The target is a tissue inhibitor of metalloproteinase from Sulfuricellaceae, possibly a single domain of it.

Target sequence: MNMLYGQIWMNKCLSHFKPADRSRSLFSFRYAIALVMSFISLLYIQSASACSCILLNEKQQFDMAEHVFIARITHIQETKNRPSHPQWRGKLGEFNVEQILKGKPAILQTIETGFGRGDCGVSLTVGHTYLFFADKTGSVDICTGSREFDSSTQENQTLLKKLEGYALQ

Starting minibinder sequence: QREYERDENGYYYNFYEQLRRDLSLLLFNIYIYIYLIEDGGAPEKIIKFQLLVIKIHIKEIIKLL

Here is the predicted structure of the unmutated complex.
Amino acid sequence: MNMLYGQIWMNKCLSHFKPADRSRSLFSFRYAIALVMSFISLLYIQSASACSCILLNEKQQFDMAEHVFIARITHIQETKNRPSHPQWRGKLGEFNVEQILKGKPAILQTIETGFGRGDCGVSLTVGHTYLFFADKTGSVDICTGSREFDSSTQENQTLLKKLEGYALQ
Amino acid sequence: QREYERDENGYYYNFYEQLRRDLSLLLFNIYIYIYLIEDGGAPEKIIKFQLLVIKIHIKEIIKLL
Repeated sequence: MNMLYGQIWMNKCLSHFKPADRSRSLFSFRYAIALVMSFISLLYIQSASACSCILLNEKQQFDMAEHVFIARITHIQETKNRPSHPQWRGKLGEFNVEQILKGKPAILQTIETGFGRGDCGVSLTVGHTYLFFADKTGSVDICTGSREFDSSTQENQTLLKKLEGYALQ
Repeated sequence: QREYERDENGYYYNFYEQLRRDLSLLLFNIYIYIYLIEDGGAPEKIIKFQLLVIKIHIKEIIKLL
């Protein structure tokens, strides 16, 4: 084998490897695959986080709760130490009670909930009215039935009548 | 974060599964980044895009915590 051909071939390879005038389409294919895989991974981020609940009927929600009441939120703050679990973050809501269906919500200073993303928290807005199903610590979430409550709708009037019936038992 | 809810209230909260998935996606994209760097011929724009993808995944994990 001629040493001169080997040296010339190696030098030509090194020169052509640095210029982008040869084999660029083959390298673009590899890089196109990497881009597609990265873009696919971004699609998993854009999937909506869904809160997953075991379905409870209204009577189960009422019976499990320590306090069932309608209240208007007056103040919201974030907390790094939820009363129910001191190492958890979330939101605290101050409220004015509008109607009591069960328990003594006045002994709660605040209700506590998550942030409302994949943690099943109630989305709190100051000045809005809510139906709360709170445990003994004042914790609420959408899976135990807590929700924004507009008494003007027929669906919510029917629900309220049902809950008032449970309260008389 | 909601472990007690699973035991008492019958909730299924996917926090740990969502975190595990997001960490796996982050590691996958770090592996792609290492591949592009070791290749030696990757265009700078592709490397910068891969770093942006990694940053996005880190941001999503921070939102969970």

Every structure here is a prediction, and every binding outcome is computed from those structures rather than measured.

## Round 1

Is there any binding benefit from changing the binder's Asp22 to Lys, Tyr33 to Leu and Lys48 to Arg?

Result: No predicted benefit, and no harm. The first helix reverses a charge and loses an aromatic ring, while the second trades one positive side chain for another. Neither design can be placed reliably on the target, and the starting sequence remains the incumbent, the design to beat.

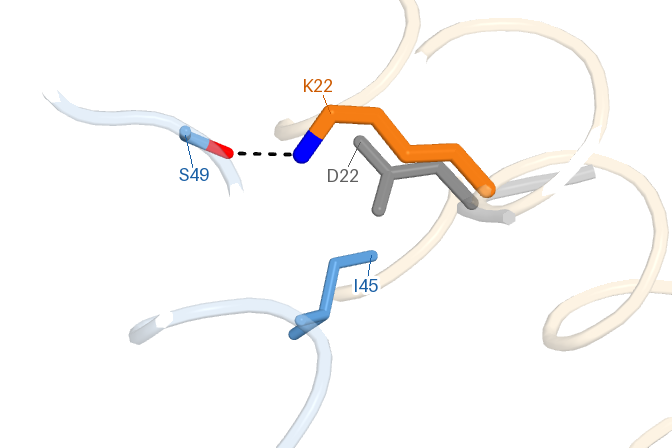
Binder Asp22 (gray) to Lys (orange) is shown near target Ile45 and Ser49 (blue), with the old binder overlaid on the new pose. Here and below, any dashes link polar atoms that lie close in one sampled model; a bond that most other predictions lack is treated as absent in the text.

## Round 2

Is binding tighter or looser after Ile32 to Val, Gln50 to Gly and Glu60 to Lys?

Result: Looser, by prediction. Glycine may destabilize the binder's second helix, but without a dependable pose there are no contacts to explain the decline.

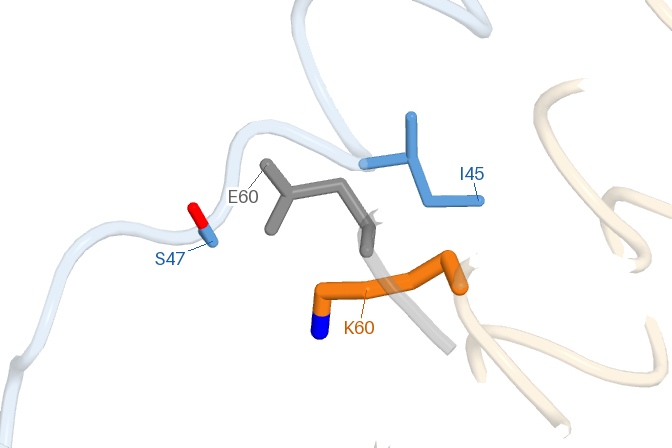
Binder Glu60 to Lys appears beside target Ile45 and Ser47.

## Round 3

Were the binder to carry Tyr4 to Trp, Leu36 to Met and Phe49 to Pro, how would it fare?

Result: Likely worse than the incumbent. Placement stays uncertain. Proline cannot donate a backbone hydrogen bond and could distort the second helix, though its effect is not isolated.

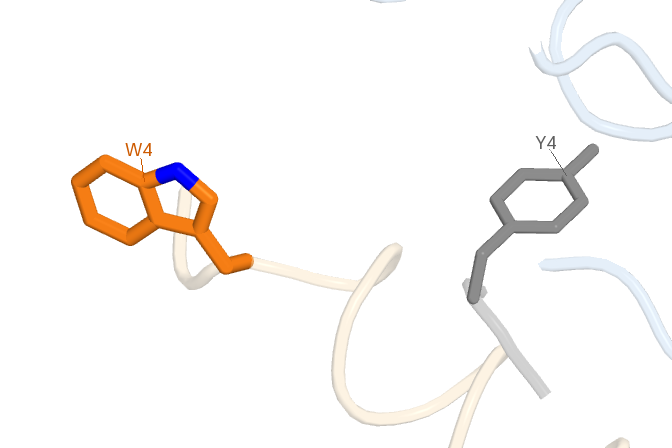
Binder Tyr4 to Trp is overlaid, with no target residue near enough to draw.

## Round 4

Would Phe28 to Leu, Leu36 to Lys and Leu65 to Val count as affinity-maturing?

Result: No, they erode predicted affinity. The first helix gives up hydrophobic surface and the terminal side chain shrinks. With neither design docking convincingly, the cause stays open.

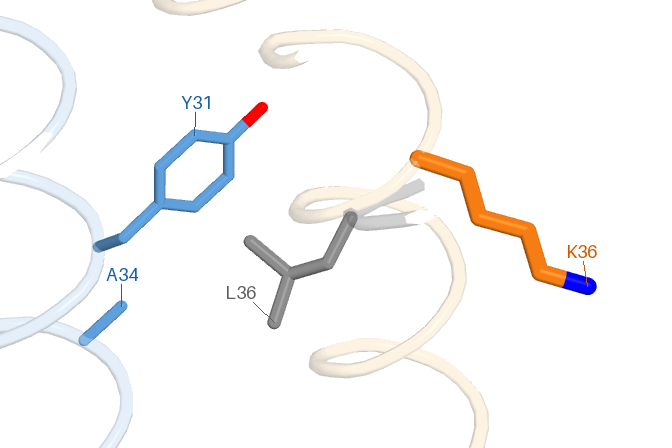
Binder Leu36 to Lys is drawn with target Tyr31 and Ala34.

## Round 5

Does binding gain anything from Tyr16 to Arg, Asp22 to Asn and Lys55 to Ile?

Result: No computed gain or loss. The first helix becomes more positive and the second more hydrophobic, yet no clear binding mode emerges. The starting design stays.

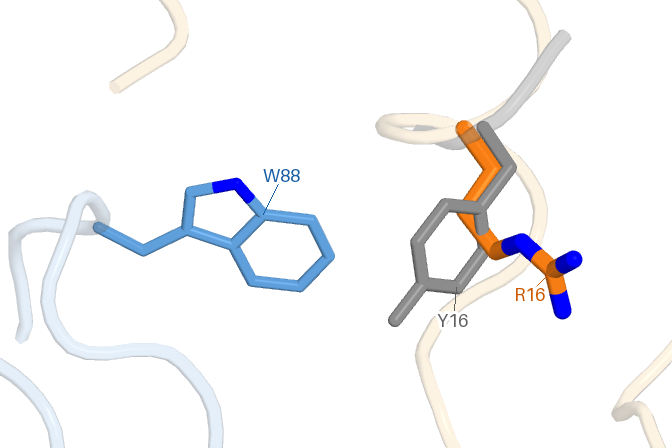
Binder Tyr16 to Arg is overlaid near target Trp88.

## Round 6

Tighter or looser after Asp22 to Lys, Tyr33 to Leu and Leu52 to Lys?

Result: Tighter, by prediction, and all three substitutions pass into the new incumbent. The binder now docks in a defined way, with Lys22 on its first helix hydrogen bonding to target Ser49. Lysine's long reach and donor group plausibly suit that serine. Binder Leu33 and Lys52 make no lasting contact with the target.

Round 1 contains the same Lys22 and Leu33 without benefit, so that pair does not guarantee a gain. The difference lies in introducing Lys52, retaining Lys48, or both, and the contacts do not explain it.

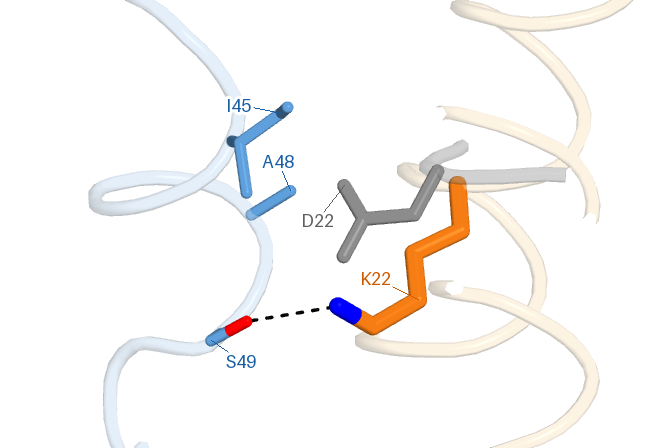
Binder Asp22 to Lys is shown with target Ile45, Ala48 and Ser49.

## Round 7

With Glu3 to Lys, Arg21 to Pro and Ile32 to Val, how would the binder compare with the incumbent?

Result: Likely far worse, with no reliable pose. In the incumbent, Arg21 rests against target Ala48 and hydrogen bonds to the backbone of target Ala50. Proline cannot supply that bond and may kink the first helix. Binder Ile32 also loses some of the bulk it sets against target Met37 and Ser38, whereas Glu3 only grazes target Trp88.

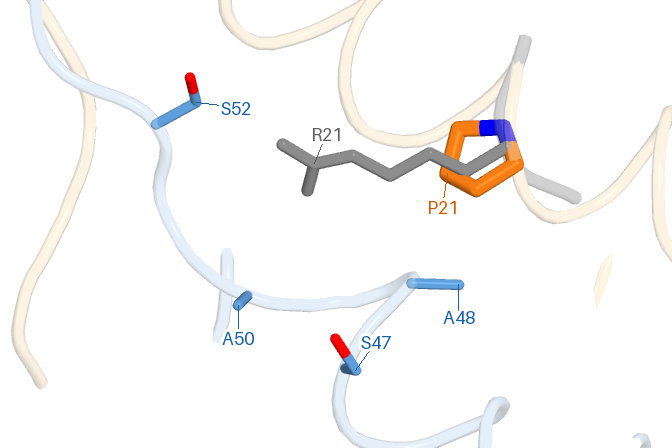
Binder Arg21 to Pro is overlaid near target Ser47, Ala48, Ala50 and Ser52.

## Round 8

Do Lys22 to Asn, Leu27 to Ile and Lys45 to Glu mature affinity?

Result: No, predicted affinity drops sharply, and the docking becomes uncertain. Of these binder residues, only Lys22 steadily touches the target in the incumbent. Asparagine is shorter and neutral, so it may fail to reach target Ser49.

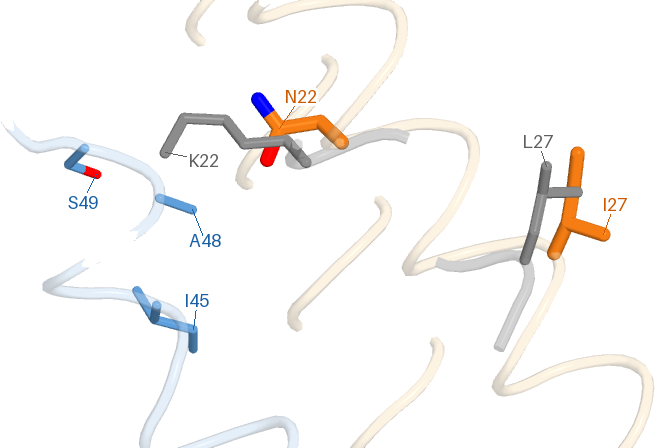
Binder Lys22 to Asn and Leu27 to Ile are overlaid with target Ile45, Ala48 and Ser49.

## Round 9

Any binding benefit from Arg2 to Leu, Tyr11 to Ile and Ile32 to Val?

Result: None; they are a large predicted liability, and the pose is lost. Binder Tyr11 lies against target Trp88, which Arg2 merely brushes, and isoleucine probably covers that broad ring less well than tyrosine. Val32 again accompanies a decline, though always with other substitutions.

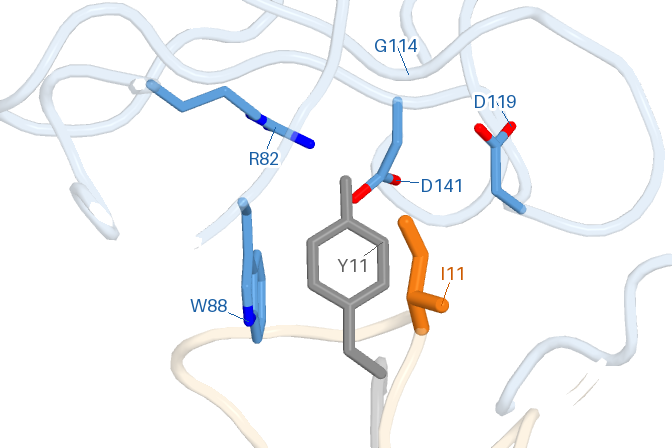
Binder Tyr11 to Ile is overlaid among target residues including Arg82, Trp88 and Asp119.

## Round 10

Does binding tighten or loosen after Asp7 to Asn, Leu27 to Ile and Lys45 to Glu?

Result: Neither, really, in the prediction, so the incumbent stays. None of these positions holds a steady target contact before or after. Elsewhere, binder Asn14 gains contact with target Cys51 and binder Tyr35 with target Ala34, while binder Asp39 and Ala42 lose hydrogen bonds to target Tyr31.

Since Ile27 and Glu45 are tolerated here, replacing Lys22 becomes the likeliest cause of the drop in round 8.

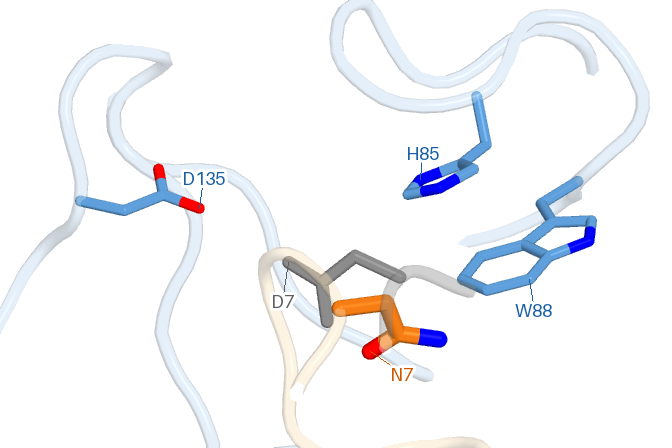
Binder Asp7 to Asn appears with target His85, Trp88 and Asp135.

## Round 11

How would a binder carrying Glu5 to Lys, Arg21 to Ile and Ile46 to Met fare?

Result: Likely far worse than the incumbent, with no settled placement. Isoleucine at 21, like proline, has no side-chain donor for the backbone of target Ala50. Methionine may also disturb the fit of binder Ile46 against target Tyr31. Binder Glu5 has only a glancing contact with target Trp88 to lose.

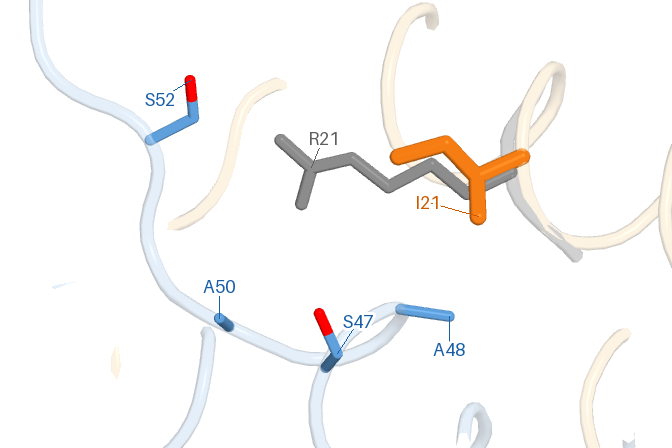
Binder Arg21 to Ile is overlaid beside target Ser47, Ala48, Ala50 and Ser52.

## Round 12

Would Asp7 to Asn, Lys22 to Gln and Leu33 to Phe be an affinity-maturing set?

Result: No, it badly erodes expected affinity and unsettles the pose. Asn7 is tolerated in round 10, and Leu33 has no regular target partner. That casts suspicion on glutamine as a stand-in for lysine at target Ser49, although an indirect effect of the bulkier Phe33 remains possible.

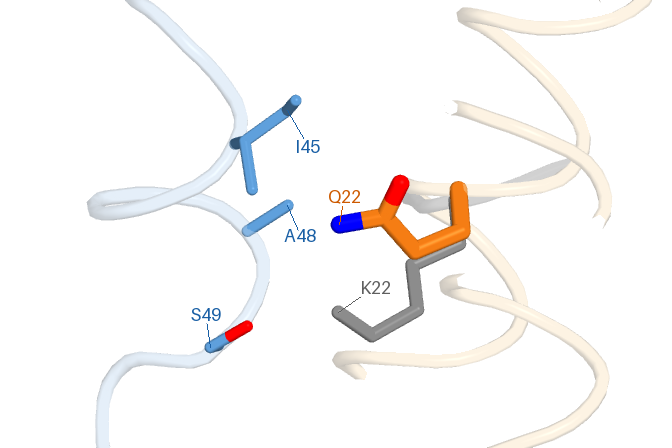
Binder Lys22 to Gln is overlaid near target Ile45, Ala48 and Ser49.

## Round 13

Is anything gained from Arg2 to Tyr, Asp39 to Glu and His57 to Tyr?

Result: Nothing; the set is a heavy predicted liability, with no trustworthy pose. His57, on the binder's second helix, hydrogen bonds to target Ser41 and leans on target Ile45. Asp39, in the binder's connecting loop, forms a salt bridge with target Arg30 and a hydrogen bond with target Tyr31. Both replacements are longer and may overshoot their partners, even though glutamate keeps the charge.

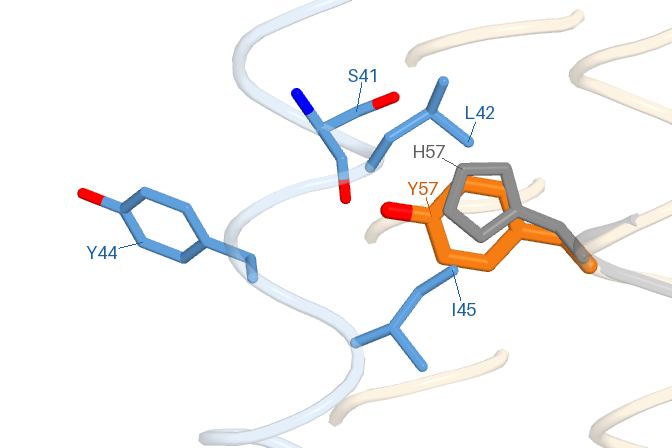
Binder His57 to Tyr is overlaid with target Ser41, Leu42, Tyr44 and Ile45.

## Round 14

Tighter or looser with Glu5 to Met, Lys22 to Arg and Leu25 to Val?

Result: Much looser, as modelled, and no longer clearly docked. Binder Leu25 sits against target Ser41 and Tyr44; valine reaches less far and is less comfortable in a helix. Arginine keeps the charge at 22, but its broad tip may meet target Ser49 differently. Either could contribute.

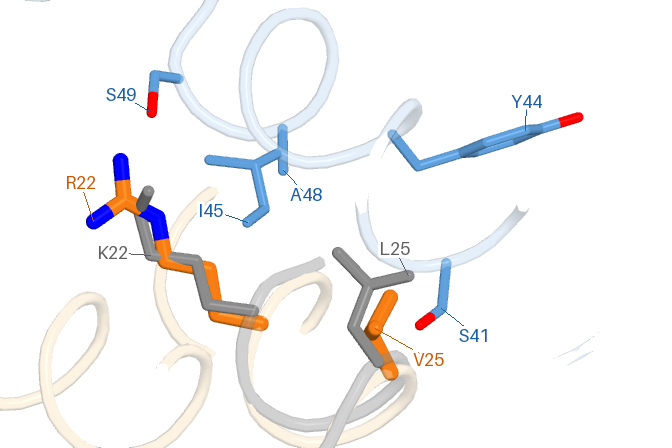
Binder Leu25 to Val and Lys22 to Arg are overlaid near target residues including Ser41, Tyr44 and Ser49.

## Round 15

Were the binder given Glu17 to Arg, Asp39 to Gln and Ala42 to Val, where would it stand?

Result: Likely far below the incumbent, its placement in doubt. Neutral glutamine cannot keep the salt bridge to target Arg30, and valine may crowd target Tyr31, where the binder's small Ala42 nestles. The charge reversal at 17 affects a residue that only skims target Ser52.

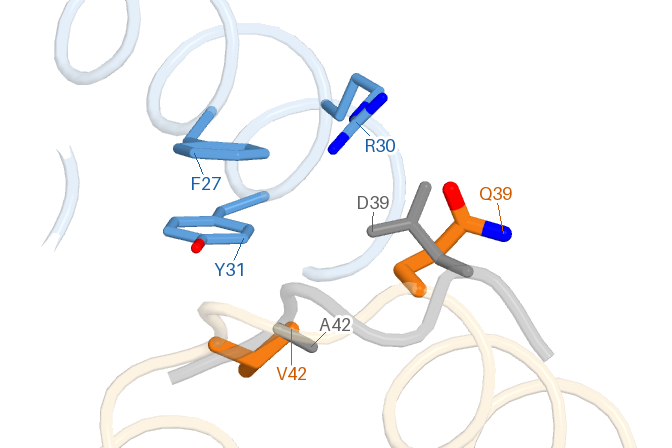
Binder Asp39 to Gln and Ala42 to Val appear with target Phe27, Arg30 and Tyr31.

## Round 16

Does affinity mature with Glu3 to Met, Glu5 to Phe and Gln18 to Tyr?

Result: No, computed affinity falls steeply, and no firm pose remains. Binder Gln18 touches target Ser49 and hydrogen bonds to the backbone of target Gly118, a polar site where a rigid ring may not fit. The two glutamates hardly meet the target, though making both hydrophobic could matter indirectly.

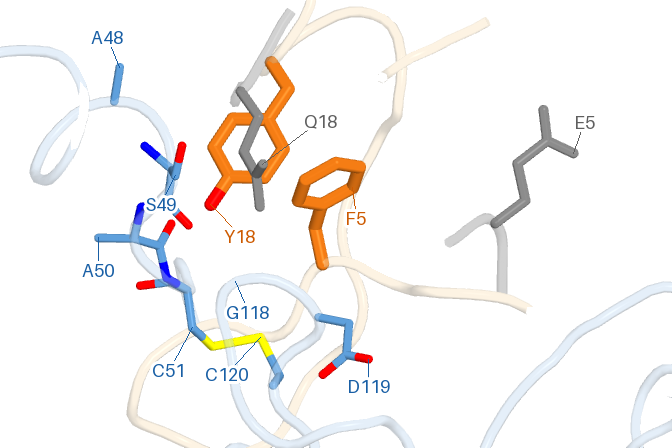
Binder Gln18 to Tyr and Glu5 to Phe are overlaid near target residues including Ser49, Ala50 and Gly118.

## Round 17

Any benefit to binding from Lys22 to Arg, Asn29 to His and Pro43 to Asp?

Result: None; predicted binding suffers greatly, and the docking is unreliable. Binder Asn29 hydrogen bonds to target Ser38 and Ser41, an arrangement that histidine's ring may not reproduce. Aspartate puts a charge where binder Pro43 meets target Tyr31, and Lys22 is replaced again, so blame cannot be assigned.

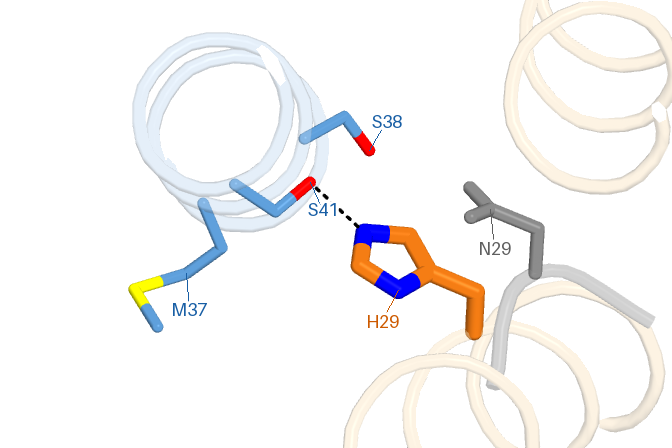
Binder Asn29 to His is drawn with target Met37, Ser38 and Ser41.

## Round 18

Is binding tighter or looser after Tyr4 to Trp, Asp7 to Asn and Leu27 to Ile?

Result: Much tighter, by prediction, and this becomes the incumbent. Binder Asn7 hydrogen bonds to target Asp135, where Asp7 has no steady partner; an amide plausibly suits that acidic neighbor better than another acid. Position 4 gives up its contact with target Asp119, and neither Trp4 nor Ile27 steadily engages the target. Meanwhile binder Arg6 settles against target Thr144, and Lys22 against target Ala48 and Ser49.

Round 10 also has Asn7 and Ile27, without this bond or this gain. Adding Trp4, keeping Lys45, or both may therefore help the first helix reseat, but no single substitution earns the credit.

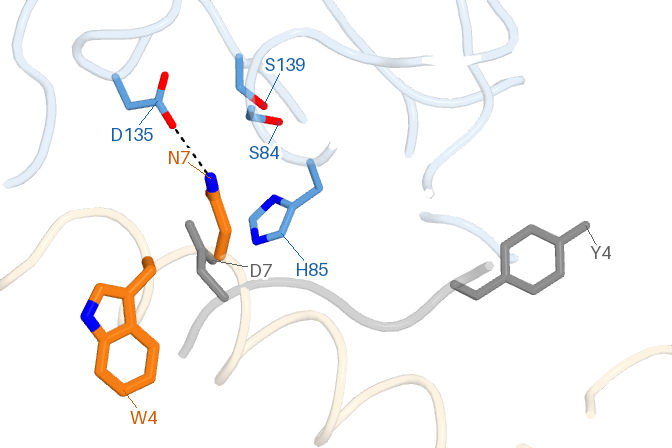
Binder Tyr4 to Trp and Asp7 to Asn are overlaid with target Ser84, His85, Asp135 and Ser139.

## Round 19

How would the binder fare with Glu3 to Gln, Arg21 to Glu and Leu36 to Gln?

Result: Likely far worse than the incumbent, with no dependable pose. Binder Glu3 now sits near target Asp135, so removing its charge might ease repulsion. But glutamate at 21 cannot donate hydrogen bonds as arginine does to target Ala50 and Ser52, and Gln36 makes a hydrophobic contact with target Tyr31 polar. Those costs probably outweigh any relief.

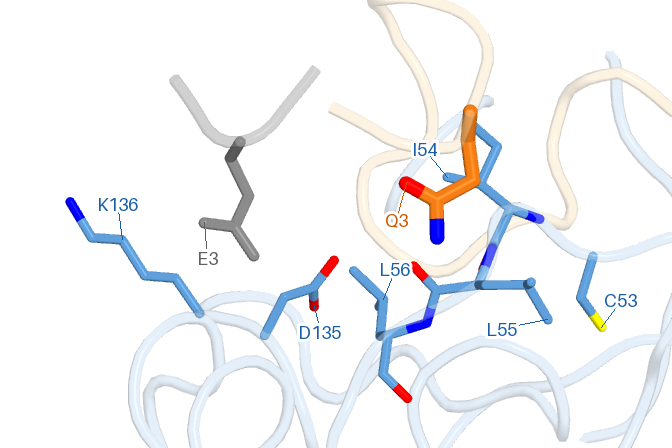
Binder Glu3 to Gln is overlaid near target residues including Ile54, Asp135 and Lys136.

## The design and its interface

The best design overall comes from round 18 and is predicted to bind far better than the start. It carries Tyr4 to Trp, Asp7 to Asn, Asp22 to Lys, Leu27 to Ile, Tyr33 to Leu and Leu52 to Lys.

Final sequence: QREWERNENGYYYNFYEQLRRKLSLLIFNIYILIYLIEDGGAPEKIIKFQLKVIKIHIKEIIKLL

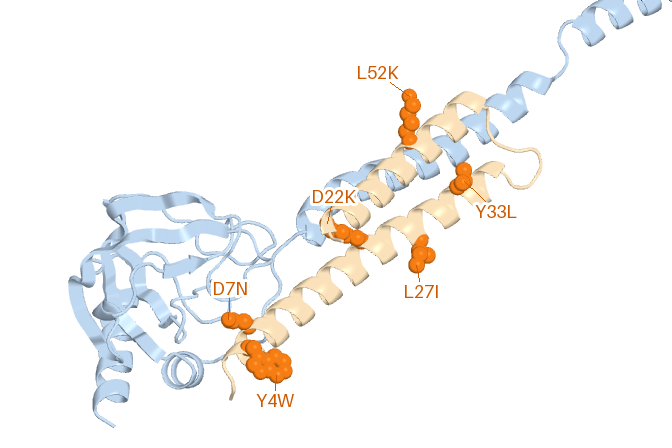
The whole complex shows the target in pale blue and the binder in pale orange, with side chains that differ from the start as orange spheres.

So what does this target want? Because substitutions come in groups, each preference is an inference. Along the binder's first helix, the predictions favor hydrogen-bond donors: Asn7 for target Asp135, and Asn14, Gln18, Arg21 and Lys22 for the target patch formed by Ser49, Ala50, Ser52 and Gly118.

Along the target's helix, they favor fitted hydrophobic side chains: binder Leu25, Phe28 and Ile32 against the stretch from target Met37 to Tyr44, and binder Leu36, Ala42, Pro43 and Ile46 around target Tyr31. Among these, binder Asn29, Gln50 and His57 supply polar partners for target Ser38 and Ser41.

The predictions disfavor proline within the helices, shorter side chains at binder positions 25 and 32, and larger ones at 18, 29, 39, 42 and 57. They also favor keeping binder Tyr11 against target Trp88 and, most consistently, Arg21 and Lys22: once the binder docks, every variant that replaces either of those two is predicted to bind far worse, even when the charge is preserved.